The target is a HEPN domain-containing protein.

Target sequence: MNWKDCEAEKLIKQASRARERVPVSLSIAERFLHSAQKNLEIEEYEMVQLAAYNSAFHSARALLFSKGYTERSHSCLGIALNHLYKEEFDLLKLINIFDKMRVSSHNVQYGGTFVTFEEASFSISFAEEMHHTASEILQSY

Starting minibinder sequence: GLRDIERGLKPLFFKELDAFLAVLDRRDRSGGEDREEAREEVRELMAIATAIHQRRTAVRRAIARQ

All structures and effects described here come from a model's predictions, not from measurements.

The first candidate carried A49→R + R60→K, both in the binder's second helix. A49 had rested against target F122, while R60 had packed against target H132 and hydrogen-bonded to it. Predicted affinity was far lower, and the binder could not be placed reliably. An arginine may be too large for the space beside F122, or lysine may be a poor partner for H132, but the two effects were not separated.

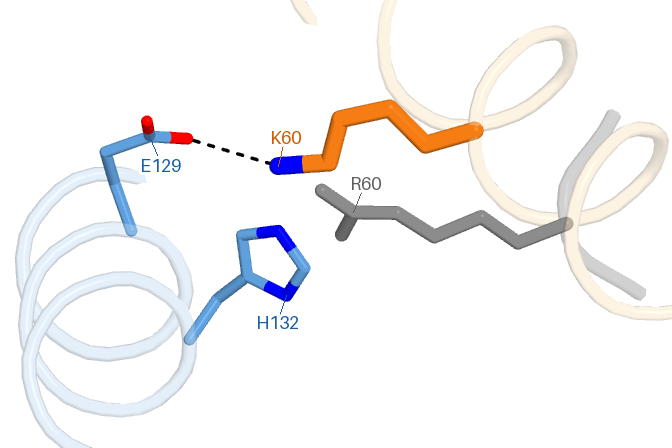
R60→K near target E129 and H132, with the old side chain gray, the new one orange and target residues blue. In every panel, a dashed line is a polar contact in that particular model; the text counts only contacts that most of the models share.

The starting design remained the reference for L17→F + D25→P, in the first helix. L17 had contacted target I97 and F122, and D25 had grazed target K100. The modelled interaction got weaker. F17 additionally reached target L94 and F126, but binder F14, D18 and F20 each lost a contact. The larger ring may have displaced its neighbors, or proline may have distorted the helix.

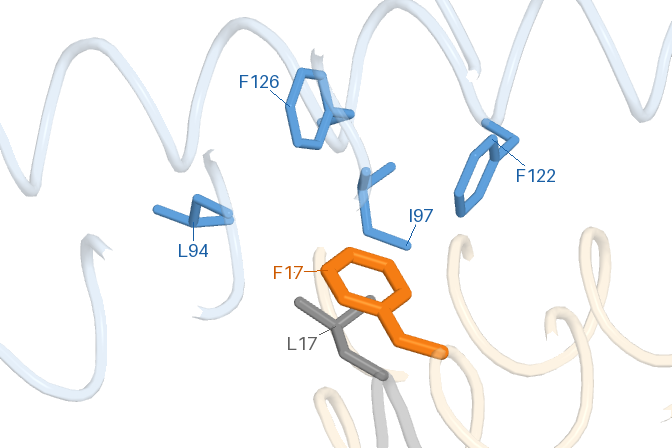
L17→F among target L94, I97, F122 and F126.

H53→N + R56→H altered a polar stretch of the second helix. H53 had lain against target S125 and E128, hydrogen-bonding to the latter, and R56 had formed a salt bridge with target E129. Predicted affinity fell. N53 kept only the S125 contact and H56 hardly reached E129, suggesting that the shorter pair served this acidic patch poorly.

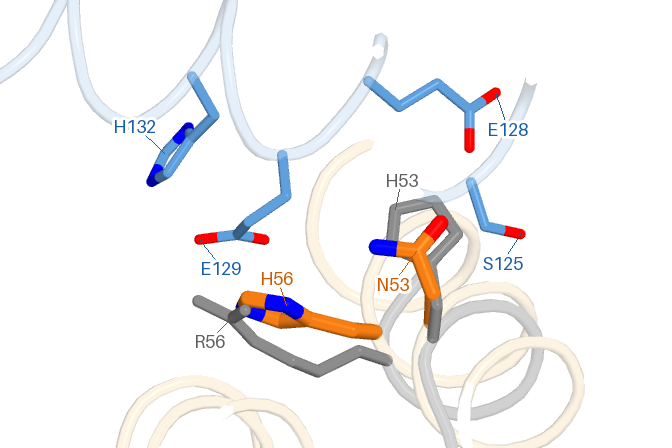
H53→N + R56→H facing target S125, E128, E129 and H132.

D25→W replaced a first-helix aspartate at the edge of target K100. The modelled interaction was essentially unchanged. Tryptophan found no lasting partner, so its large surface probably went unused.

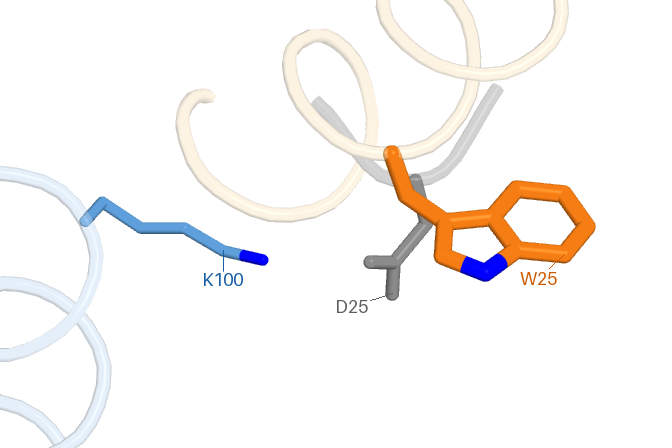
D25→W near target K100.

In F14→D + I63→V, the first-helix phenylalanine had touched target D90, K93, L94 and E129, whereas second-helix I63 had no regular contact. This candidate had lower predicted affinity. The binder shifted, its D18 and F20 lost packing against target K93 and I97 respectively, and V63 stayed out of contact. D14 sat close to target D90, making repulsion between the two acids a likely cause.

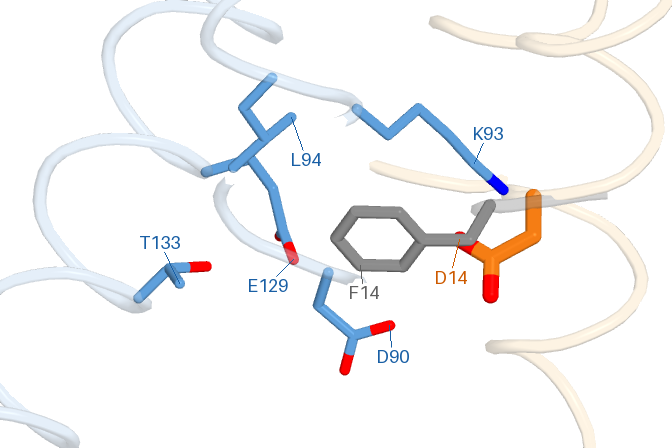
F14→D with target D90, K93, L94, E129 and T133.

K10→I + M46→R changed a residue in each helix. K10 had made a salt bridge with target D90, and M46 had leaned on target E119 and F122. The modelled interaction became much weaker, leaving no dependable arrangement of the complex. Isoleucine cannot pair with an acid, and arginine may fit badly where methionine covered a hydrophobic ring; either could have been responsible.

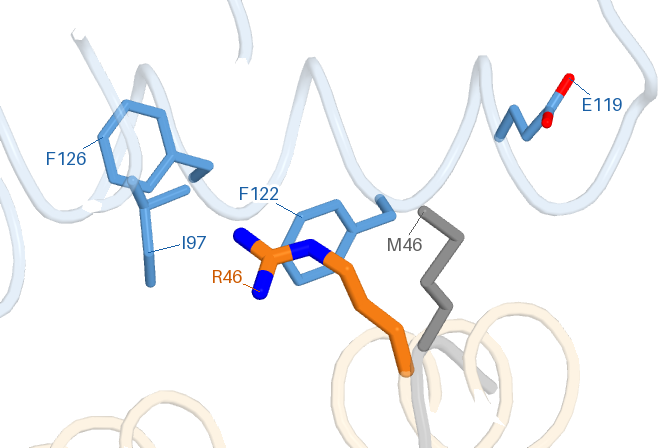
M46→R, overlaid on the reference's pose, with target I97, E119, F122 and F126.

R56→H was then tested alone, again replacing the arginine paired with target E129. Predicted affinity held about level. H56 made no stable contact, but binder H53 gained hydrogen bonds to target E129 and the backbone of S125. The salt bridge thus seemed dispensable while H53 was present, which points to H53→N, alone or in combination, as the source of the earlier loss.

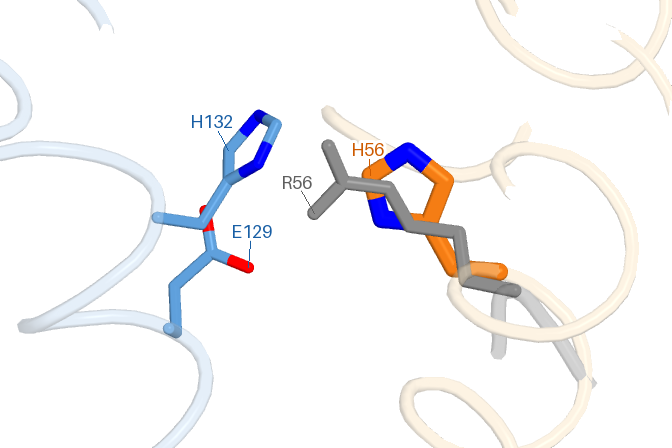
R56→H beside target E129 and H132.

T57→Q exchanged a second-helix threonine that only brushed target E128. The modelled interaction got stronger, and this candidate became the reference. Glutamine touched E128 just as lightly, so the contacts do not explain the gain. One possibility is that it suits a helix better than the beta-branched threonine does.

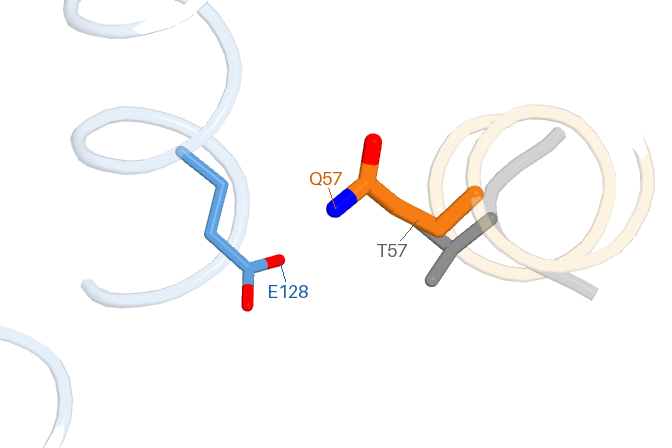
T57→Q next to target E128.

Next came L21→A + R39→Q. In the first helix, L21 had packed against target N96, I97 and K100; in the second, R39 had no consistent partner. Predicted affinity rose, and both mutations were carried forward. A21 retained only K100, Q39 hydrogen-bonded to target E119, and binder F20 and L24 reached target M101. Binder K10 also gained packing with target D90, while F14 lost it with target E129. The smaller residue may have let the helix settle differently, or the new hydrogen bond may have helped.

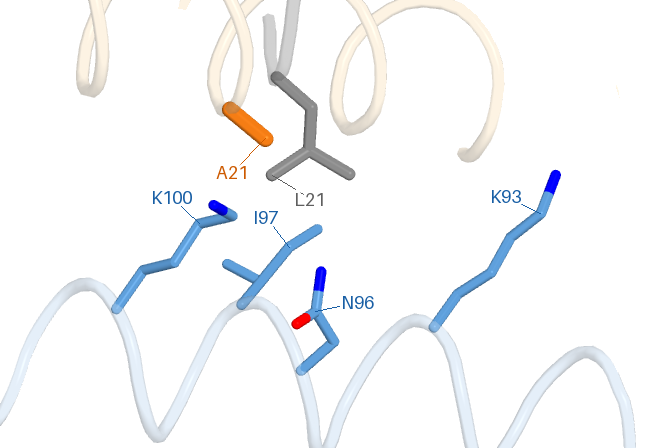
L21→A with target K93, N96, I97 and K100.

D28→Q + Q57→R replaced a first-helix aspartate hydrogen-bonded to target S104 and the glutamine near target E128. The result was a weaker modelled interaction. R57 formed a salt bridge with E128, but Q28 lost hold of the target, and binder L24 and R43 left target M101 and T116, although F14 and A21 gained packing. The new charge pair apparently did not offset the losses.

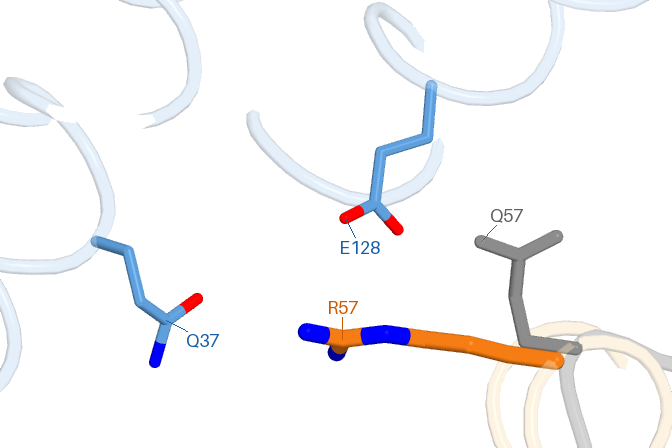
Q57→R with target Q37 and E128.

F14→N revisited the first-helix ring, which in this reference lay against target D90, K93 and L94. Little changed in predicted affinity. N14 hydrogen-bonded to D90 and still touched K93. A neutral polar group could apparently stand in for the ring, supporting the idea that aspartate's charge had been the difficulty here. The reference kept F14.

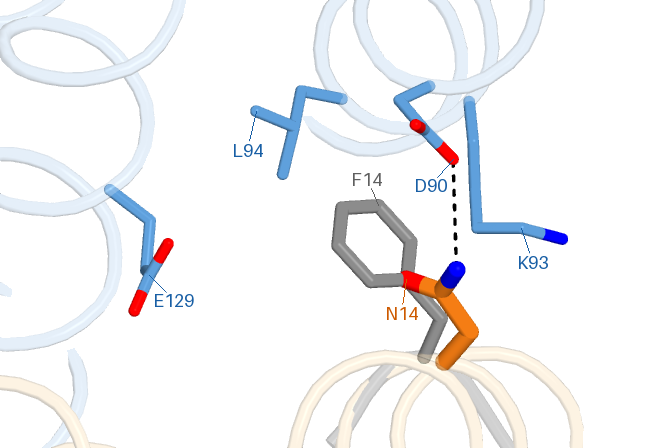
F14→N among target D90, K93, L94 and E129.

F13→H + E36→M involved a first-helix ring that rested on target E129 and a second-helix glutamate with no persistent contact. Predicted affinity dropped sharply, and no trustworthy placement emerged. Since only F13 had been in the interface, loss of its hydrophobic surface is the likelier cause, though neither mutation was tested alone.

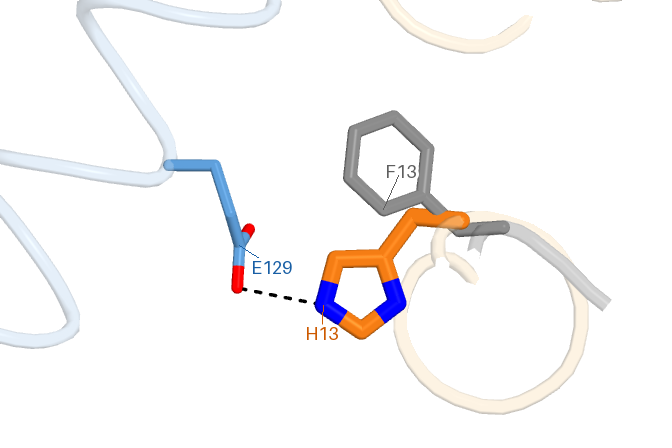
F13→H beside target E129.

In R27→S + Q57→N, first-helix R27 had hydrogen-bonded to target S104, and Q57 had skimmed target E128. The modelled interaction was far weaker. N57 gained a hydrogen bond to E128, but S27 had no partner, and binder D28 and Q39 lost their bonds to target S104 and E119. As with D28→Q + Q57→R, the cost could have come from loosening near S104, from giving up Q57, or from both.

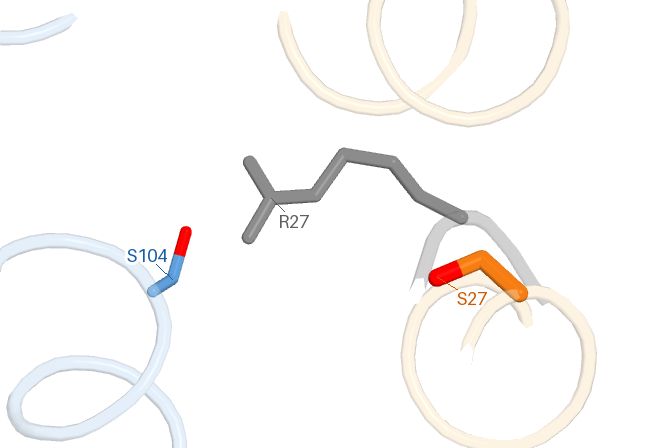
R27→S near target S104.

F20→L + L24→M changed residues one turn apart in the first helix. F20 had covered target I97, M101 and F122, and L24 had met target K100 and M101. Predicted affinity was higher, making this the new reference. L20 kept I97 and F122, M24 kept K100, and binder F14 regained target E129. Several contacts disappeared, including the bond from binder R27 to target S104, which was evidently not essential. The contacts offer no clear explanation, though the new pair may have fitted with less strain.

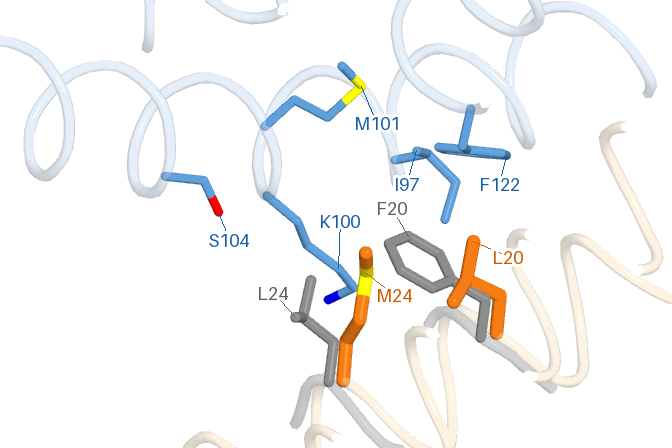
F20→L + L24→M against target I97, K100, M101, S104 and F122.

L20→Y + Q39→H replaced the leucine on target I97 and F122 and the glutamine bonded to target E119. The modelled interaction weakened. Y20 kept both hydrophobic partners, but H39 made no regular contact, and binder R43 lost its salt bridge with E119. Disruption around that glutamate is a plausible reason, as is the return of a bulky ring at position 20.

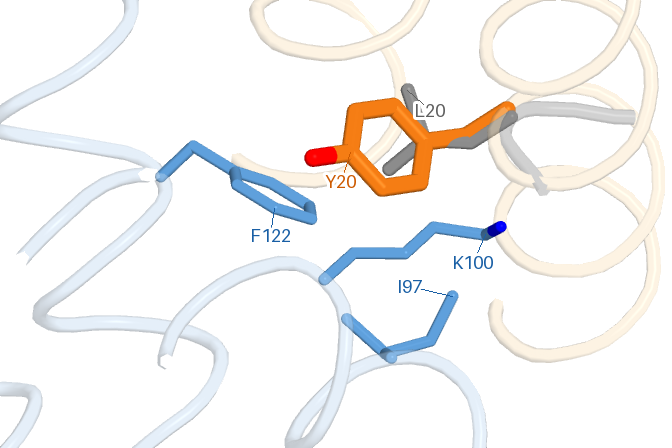
L20→Y with target I97, K100 and F122.

D4→E lengthened an acidic residue early in the first helix that had no lasting target contact. Predicted affinity stayed about the same. E4 was likewise unengaged, as might be expected of a conservative change outside the interface.

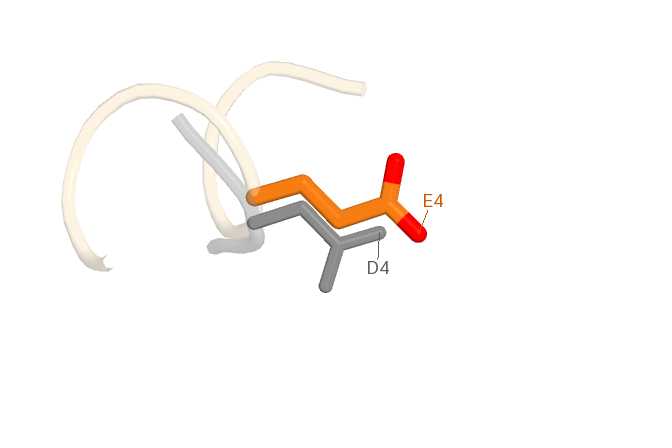
D4→E, with no target residue near enough to show.

R65→A shortened a residue at the end of the second helix, also without a regular partner. This made no appreciable difference to the modelled interaction. Alanine stayed clear of the target too, suggesting that the charge here contributed little.

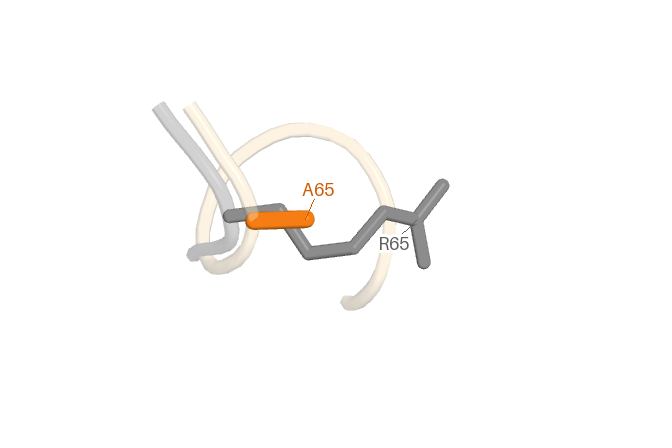
R65→A, with no target residue within drawing range.

T50→H replaced a second-helix threonine that touched target S121 and hydrogen-bonded to the backbone of target F122. Predicted affinity was similar, and T50 was retained. H50 still touched S121 and bonded to its backbone and to target S125, probably trading one polar arrangement for a comparable one.

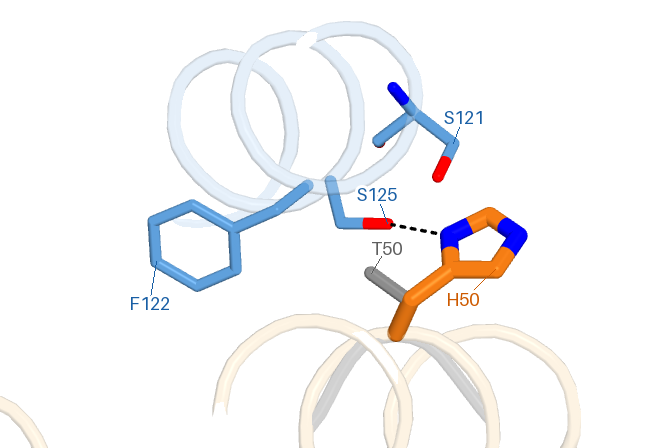
T50→H alongside target S121, F122 and S125.

L20→D + R60→E introduced an acid into each helix. L20 had sat on target I97 and F122, while R60 had engaged target H132 and formed a salt bridge with target E129. Predicted affinity was much lower, and the binder's position became uncertain. Burying a charge against hydrophobic residues and placing an acid near E129 could each have been costly.

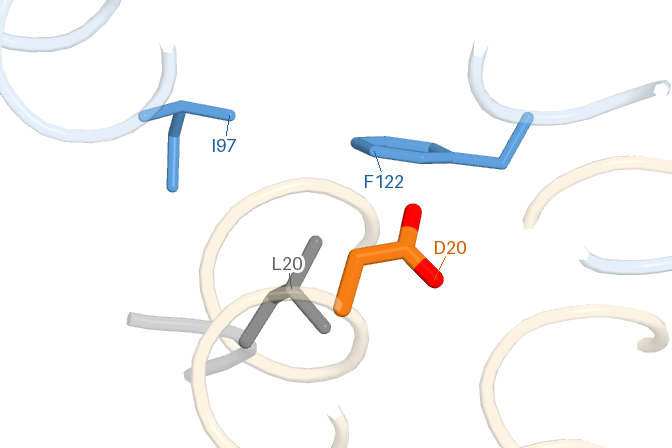
L20→D near target I97 and F122.

The best design overall carried F20→L + L21→A + L24→M + R39→Q + T57→Q. Its predicted affinity was far higher than that of the start, and its interface was modelled with confidence.

Final sequence: GLRDIERGLKPLFFKELDALAAVMDRRDRSGGEDREEAQEEVRELMAIATAIHQRRQAVRRAIARQ

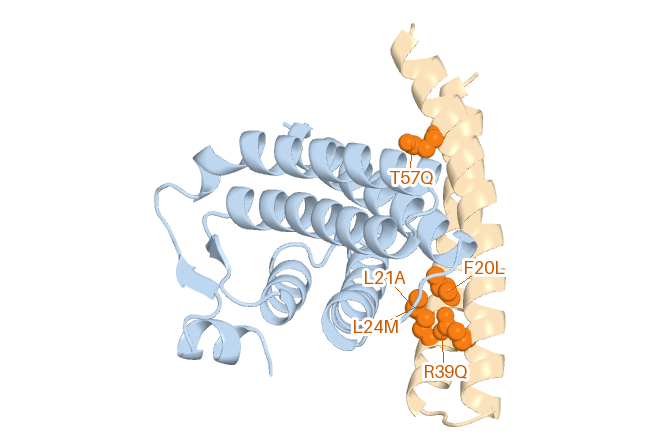
The final complex, with the target pale blue, the binder pale orange and side chains that differ from the start as orange spheres.

Taken together, the predictions favored a binder that covered target I97 and F122 with modestly sized hydrophobic side chains: L20 on both, and L17, M46 and A49 on F122. Nearby, they favored a small A21 and a flexible M24, although each arrived with a second mutation. Binder F13 on target E129 appeared worth keeping, whereas position 14 accepted either a ring or a neutral amide.

Around this core, the favored design matched the target's charges. Binder K10, D18 and D25 paired with target D90, K93 and K100, respectively; binder Q39 and R43 held target E119; and binder H53 and R60 engaged the target patch of E128, E129 and H132. Glutamine at binder position 57 was the only gain traced to a single mutation. The predictions disfavored candidates that put charge into the core, acids beside target D90 or E129, or proline within the first helix, though all of these came in paired mutations. Extra contacts alone did not ensure higher predicted affinity.